# Tuning a nanobody against an MTH1187 family thiamine-binding protein

The target, an MTH1187 family protein from the DPANN group: MLAQVSIFPTDKGASVSEYVVDAIRYIRSECRHRGMGCEVTSMATLIEGGMDDVYGVVIGAHRILRARSDRVYLVMTIDDRKDRQDSITRKKARIEELLLKG

The starting nanobody: QVQLQESGGGLVQAGGSLRLSCAASERISSFRFMGWFRQGPGKEREFAAAILIDEGLTYYADSVKGRFTISRDNDKNTVYLQMNSLKPDDTAVYYCAALRPKLFYDLLKPSDYDYWGQGTQVTVSS

This is the structural model for those sequences.
Amino acid sequence: MLAQVSIFPTDKGASVSEYVVDAIRYIRSECRHRGMGCEVTSMATLIEGGMDDVYGVVIGAHRILRARSDRVYLVMTIDDRKDRQDSITRKKARIEELLLKG
Amino acid sequence: QVQLQESGGGLVQAGGSLRLSCAASERISSFRFMGWFRQGPGKEREFAAAILIDEGLTYYADSVKGRFTISRDNDKNTVYLQMNSLKPDDTAVYYCAALRPKLFYDLLKPSDYDYWGQGTQVTVSS
Repeated sequence: MLAQVSIFPTDKGASVSEYVVDAIRYIRSECRHRGMGCEVTSMATLIEGGMDDVYGVVIGAHRILRARSDRVYLVMTIDDRKDRQDSITRKKARIEELLLKG
Repeated sequence: QVQLQESGGGLVQAGGSLRLSCAASERISSFRFMGWFRQGPGKEREFAAAILIDEGLTYYADSVKGRFTISRDNDKNTVYLQMNSLKPDDTAVYYCAALRPKLFYDLLKPSDYDYWGQGTQVTVSS
């Protein structure tokens, strides 16, 4: 299961970055501990692993922010394909391959 | 059988500081998190702070952030809570807790922690 995750509090104004960094650090740490794929981009964090692990990591990040905020915004996009792994790496490699042909 | 032993509680004036310690009977590297919860009079046990043992990342409740600092010493199998700028509302029994790796857990939920100390009383006078 591949997920793209963007999560932040909506009640922190200019201080929002500190909270976002804490959530990203949590996500990266959980992915490393669970043996999941993880890539931080300028707009989101991409994670890959088993369904329960992906949801477990995202729920944990959400709860960390809710402990310090009255309102959290979460956008999660999921691509769940049977028998697929390394989708982060393969999607990048496939895109690079197609760009070279064009 | 894991034992957690808190120390360092007591009576302090508002604006003062205390440092709590939690010694574990086994290597703390076997835990995913260790943390501190507190229970004020007539209230439920609430999250205060936690530390990710292997990476040292820290998490705080908003009510204590900037005033409390959680840290660990792996060699001493001990976690600390430095409490500064204490307020009367910080009066509570403070409990050390430890959480082993598992598939689903809520860092803030007391029932998801596997081991607990007996608690140490912190009283902040005005």

The site was a helical surface of the target. A charged and polar patch included S29, E30, H33 and R34, while Y26, G56, I59, I64 and A67 offered surfaces for packing, with R63 and R68 alongside. The nanobody reached the polar patch with CDR1 and CDR2, and laid CDR3 across the site from D52 to A67.

Every structure and binding outcome here was computed, and none was measured. Residues are numbered sequentially along each chain, without an antibody numbering scheme. Mutations always refer to the nanobody, and each candidate was built from, and compared with, the best design so far, which we will call the working design.

## The base of CDR3 and the aromatic contacts

We began with L99V, at the base of CDR3, where the leucine had no lasting contact with the target. The mutation was predicted to be strongly beneficial, and it entered the working design. Valine made no steady contact either, but the loop's packing shifted: F104 traded the target's D52 for I59, and L108 gained the target's I64 and R68. The smaller, branched side chain may have helped the loop settle against hydrophobic surface.

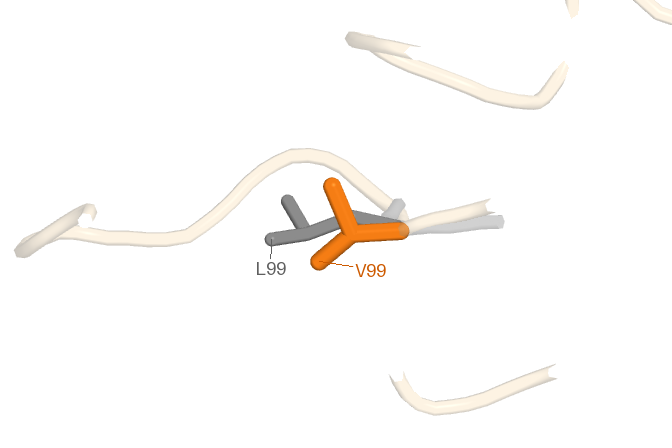
L99V, with no target residue near enough to draw; close-ups show the old side chain in gray, the new in orange and target residues in blue. Here and below, any dashes link polar atoms that lie close in one sampled model; the discussion ignores those that don't recur across predictions.

Next came F33Y+F104Y. In CDR1, F33 had packed against the target's Y26, and in CDR3, F104 had rested on G56 and I59. The pair was predicted to stabilize the complex, and both mutations were carried forward. Y33 now hydrogen-bonded to the target's E30, while Y104 packed as before. A hydroxyl is a natural partner for a carboxylate, though this candidate alone could not assign the credit.

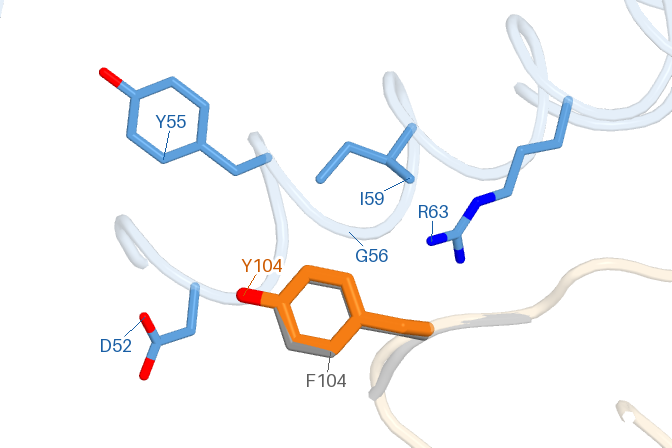
F104Y beside the target's D52, Y55, G56, I59 and R63.

## Around the target's E30 and R34

R32N+Y105L changed two neighbors of the target's E30. The nanobody's R32, in CDR1, had formed a salt bridge with it and hydrogen bonds to H33 and the S29 backbone. Y105, in CDR3, had packed on E30 and hydrogen-bonded through its backbone to R63. This candidate was predicted to be strongly deleterious. Asparagine kept only a bond to H33, and leucine merely grazed G60 and R63. Losing both contacts with E30 probably hurt, but either mutation could have been responsible.

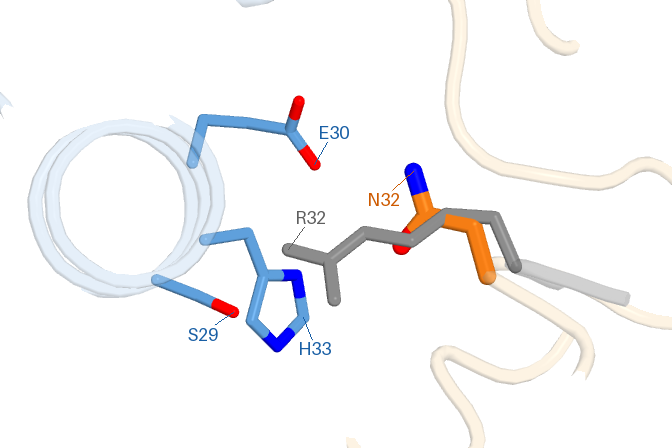
R32N with the target's S29, E30 and H33.

Y105G removed the side chain that lay against the target's E30. The prediction was deleterious. Glycine preserved the backbone bond to R63, but the packing disappeared, as did the bond from the nanobody's Y33 to E30. The tyrosine may therefore have supported neighboring contacts as well as making its own.

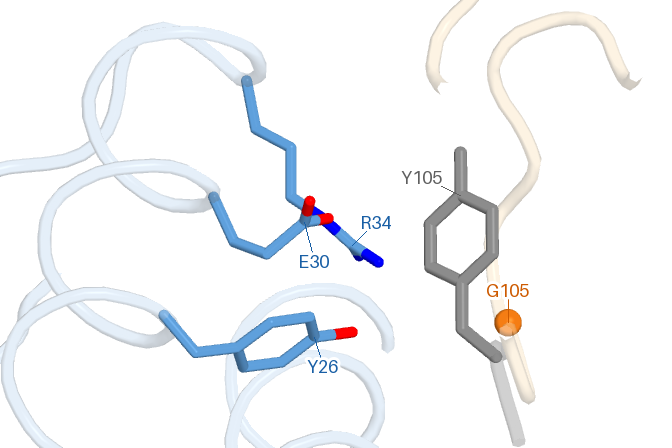
Y105G near the target's Y26, E30 and R34.

K102L replaced a CDR3 lysine that only brushed the target's R34. It was predicted to destabilize the complex. Although L102 made a backbone hydrogen bond to R34, the nanobody's D106 lost its salt bridge with the target's R63. The cost may have come from a shift further along the loop.

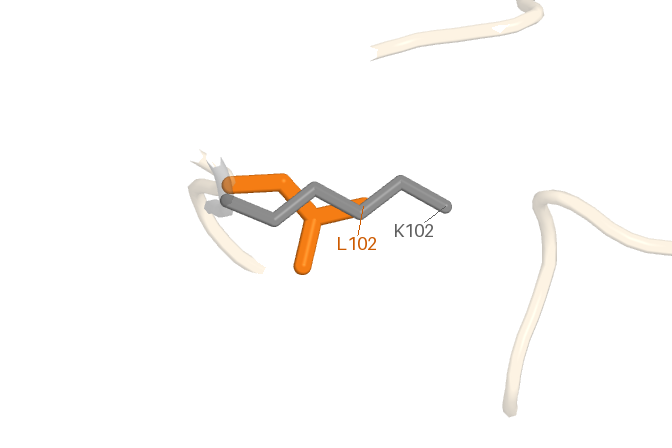
K102L, with no target residue close enough to be drawn.

## The packing surface from Y26 to R68

Y104F restored the original phenylalanine over the target's G56 and I59. The change was predicted to be neutral, so the working design kept tyrosine. Both rings packed on the same residues, which suggests that the hydroxyl added little here. It also points to F33Y as the source of the earlier pair's predicted gain.

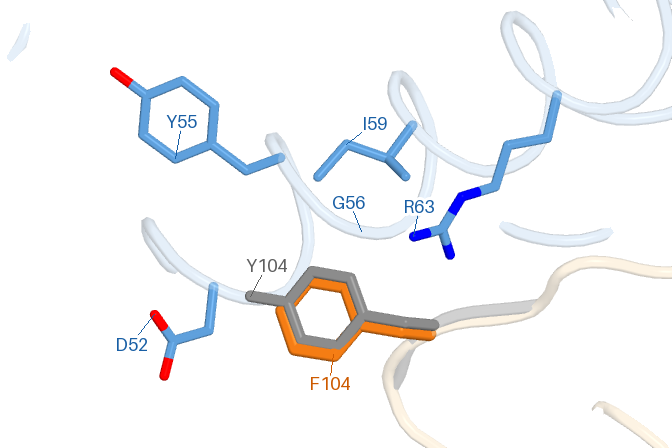
Y104F among the target's D52, Y55, G56, I59 and R63.

Y59A+L108T shrank two packing residues. Y59, in CDR2, had covered the target's Y26 and I64, while L108, in CDR3, had touched I64, A67 and R68. Together the mutations were predicted to destabilize the complex greatly. Alanine had no steady partner, and threonine reached only A67. Reduced hydrophobic burial around I64 is a likely explanation, although the two contributions could not be separated.

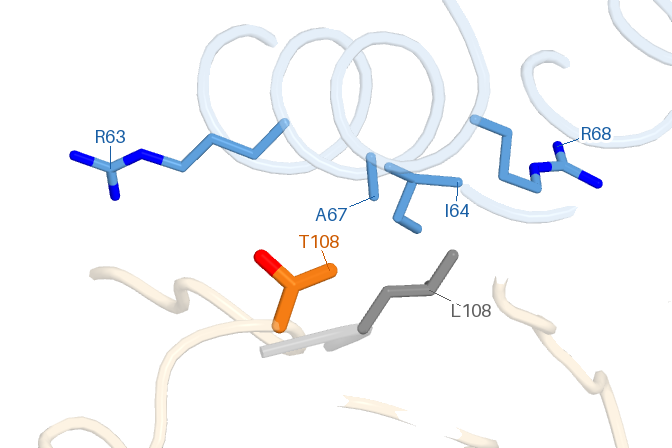
L108T facing the target's R63, I64, A67 and R68.

## The middle of CDR3

In L103P+Y105F, the first mutation replaced a leucine that packed on the target's D52 and D53 and made a backbone hydrogen bond to R34. The second took the hydroxyl from the tyrosine beside E30. The predicted effect was strongly deleterious, and no reliable binding arrangement emerged. Proline restricts the backbone and lacks an amide hydrogen, so it may have distorted the loop, but it had not been tested alone.

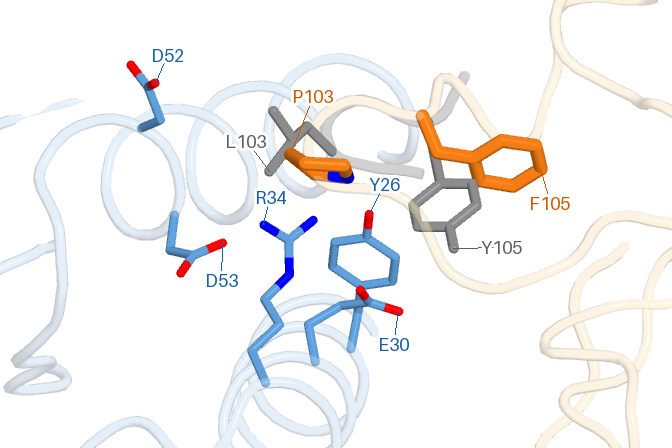
L103P+Y105F with the target's Y26, E30, R34, D52 and D53.

We then saw Y105F by itself, at the position that packed on the target's E30 and bonded to R63. It too was predicted to be strongly deleterious. Phenylalanine lost both interactions and only skimmed Y26, G60 and R63, while the nanobody's D62 and L108 lost contact with Y19 and R68, respectively. Notice that glycine had cost less. Perhaps a wholly nonpolar ring fitted this charged neighborhood worse than an empty space did.

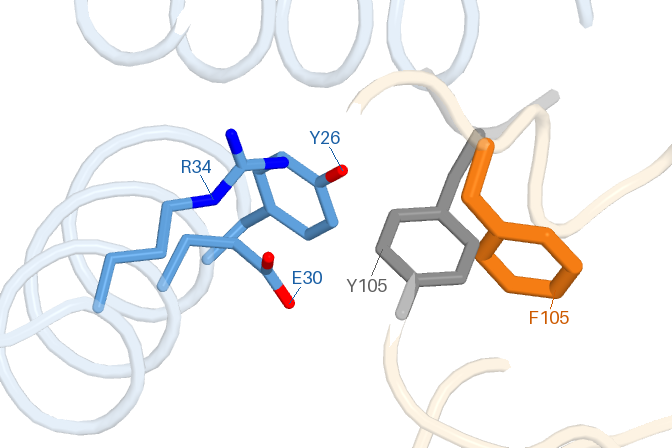
Y105F beside the target's Y26, E30 and R34.

## CDR1 and CDR2 at the target's S29

R32L put a hydrophobic side chain in place of the CDR1 arginine that engaged the target's S29, E30 and H33. A large destabilization was predicted, and the nanobody could not be placed with confidence. Leucine can form neither a salt bridge nor side-chain hydrogen bonds, which probably left it poorly matched to this polar patch.

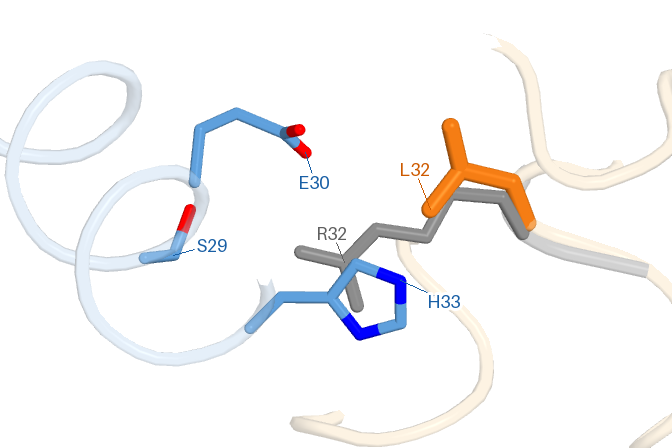
R32L overlaid on the working design's pose, with the target's S29, E30 and H33.

L52V shortened a CDR2 residue that made only glancing contact with the target's S29. This mutation was predicted to be beneficial and joined the working design. Valine touched S29 just as lightly, so the contacts did not explain the result. An effect on the shape of CDR2 is one possibility.

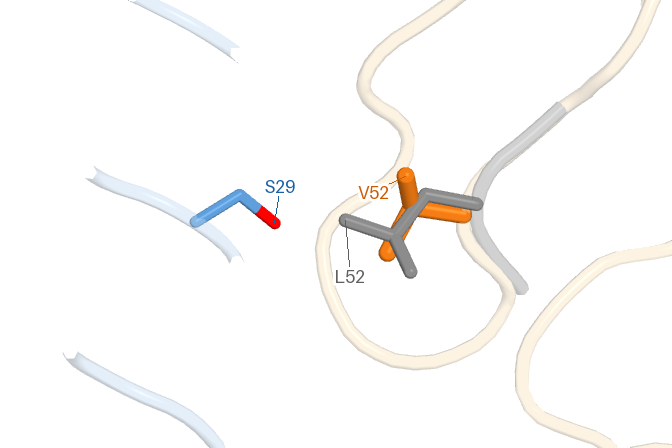
L52V next to the target's S29.

## CDR3 along the target's I64

Y105D+L107E introduced two acids into CDR3, where Y105 had lain against the target's E30 and L107 against I64. The combination was predicted to destabilize the complex severely, leaving no dependable pose. Either change could plausibly have done harm, since one risked charge repulsion and the other brought a carboxylate to a hydrophobic contact.

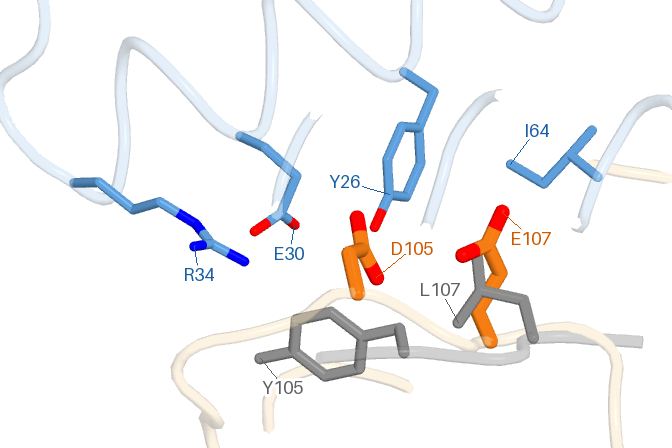
Y105D+L107E superposed on the working design's pose, with the target's Y26, E30, R34 and I64.

L108F enlarged the residue that then packed on the target's A67 and R68. The prediction was neutral, and leucine stayed. Phenylalanine kept both contacts and also reached I64. The position evidently had room for a ring, but the extra packing brought no predicted advantage.

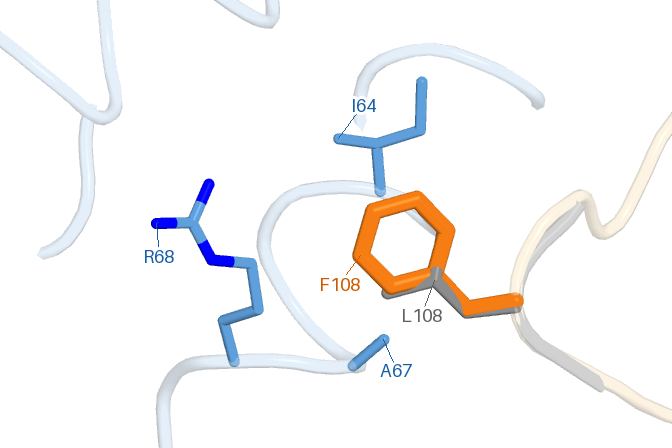
L108F against the target's I64, A67 and R68.

## CDR2 and CDR3 around Y26 and H33

D54E lengthened a CDR2 acid that scarcely reached the target's H33. It was predicted to leave stability about unchanged and was not adopted. Glutamate did form a hydrogen bond to H33, but such a bond may gain little if it merely replaces bonds to water.

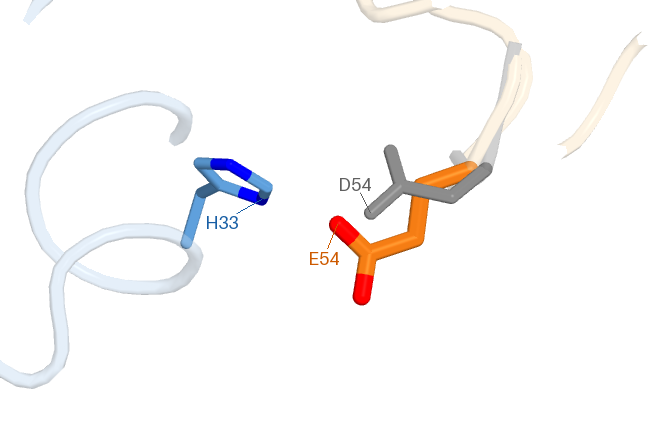
D54E near the target's H33.

Y59D+Y105H replaced two tyrosines: Y59 had packed on the target's Y26, and Y105 on E30, with its backbone bonded to R63. This pair was predicted to be strongly deleterious, and its position on the target was uncertain. Aspartate is a poor substitute for aromatic packing, and histidine is shorter than tyrosine, but we could not tell which mattered more.

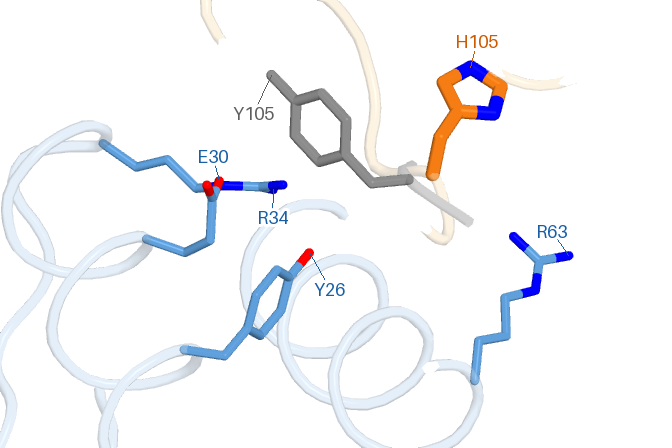
Y105H laid onto the working design's pose, with the target's Y26, E30, R34 and R63.

Y105E swapped the ring on the target's E30 for a glutamate. The mutation was predicted to destabilize the complex. E105 kept the backbone bond to R63 and gained a hydrogen bond to Y26, but it placed a negative charge close to E30. Repulsion and lost packing probably outweighed the polar contacts gained here and elsewhere. Like glycine, glutamate preserved the R63 bond and cost less than phenylalanine, which hints that this bond mattered.

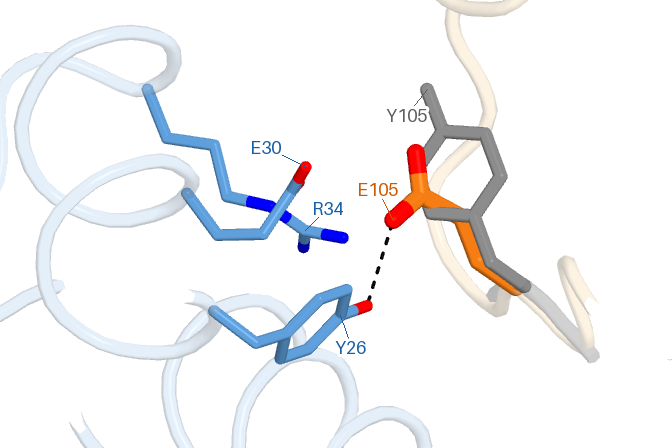
Y105E with the target's Y26, E30 and R34.

## Contacts with the target's S29 and I64

E55Q+L107W altered a CDR2 glutamate that packed on and hydrogen-bonded to the target's S29, along with the CDR3 leucine on I64. The result was predicted to be strongly deleterious. Yet Q55 kept its contacts and added a bond to the S29 backbone, and W107 packed on both Y26 and I64. These contacts did not account for the outcome. The lost charge or the bulk of tryptophan might have been responsible.

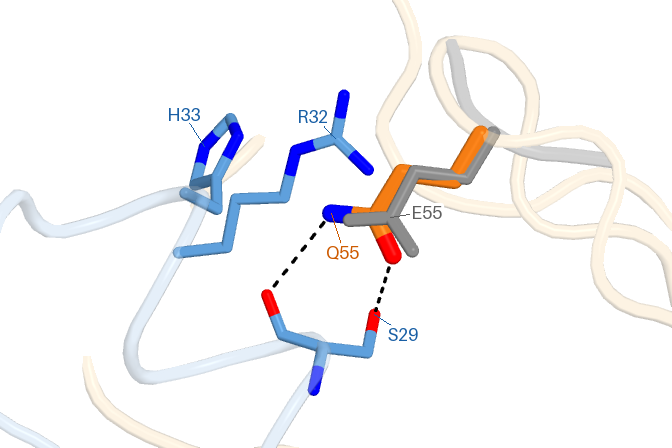
E55Q beside the target's S29, R32 and H33.

R32N, now on its own, replaced the CDR1 arginine that bonded to the target's S29, paired with E30 and packed on H33. It was predicted to destabilize the complex markedly. Asparagine engaged only H33, and the nanobody's Y105 also lost its contacts with E30 and R63. Since both leucine and asparagine fared badly here, the position probably needed arginine's reach and positive charge.

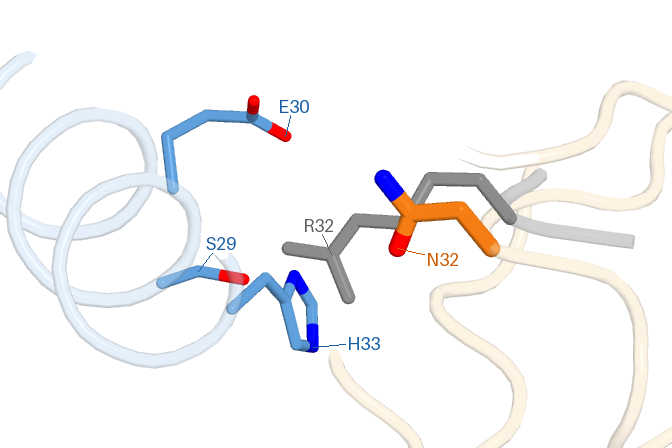
R32N alongside the target's S29, E30 and H33.

## The whole interface

The best design overall carried F33Y+L52V+L99V+F104Y. It was predicted to form a much more stable complex than the starting nanobody, with a confidently modelled interface.

Its sequence: QVQLQESGGGLVQAGGSLRLSCAASERISSFRYMGWFRQGPGKEREFAAAIVIDEGLTYYADSVKGRFTISRDNDKNTVYLQMNSLKPDDTAVYYCAAVRPKLYYDLLKPSDYDYWGQGTQVTVSS

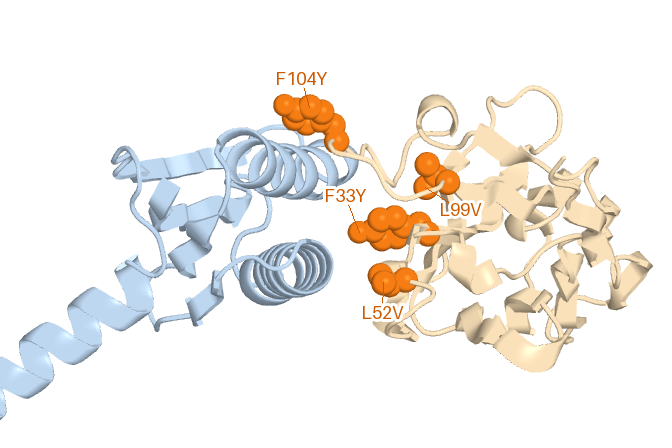
The complete complex, with the target in pale blue, the nanobody in pale orange and side chains that differ from the start as orange spheres.

So what does this target want? The predictions favor a binder that surrounds the target's E30 with three partners: arginine at nanobody position 32 for a salt bridge, tyrosine at 33 for a hydrogen bond, and tyrosine at 105 for packing, with its backbone bonded to R63.

They also favor an aromatic ring at 104 over the target's G56 and I59, either tyrosine or phenylalanine, and leucine or phenylalanine at 108 against A67 and R68. The nanobody's E55, Y59, L103 and L107 are worth keeping on S29, Y26, D52 and I64, respectively, although they were changed only in pairs. Valine is preferred to leucine at 52 and 99, despite making little or no contact.

The predictions argue against losing the arginine at 32, replacing the tyrosine at 105 even with phenylalanine, putting leucine at 102, or shrinking 59 and 108 together. An added contact was not enough by itself to improve predicted binding, and the favored designs were those that left the network around the target's E30 intact.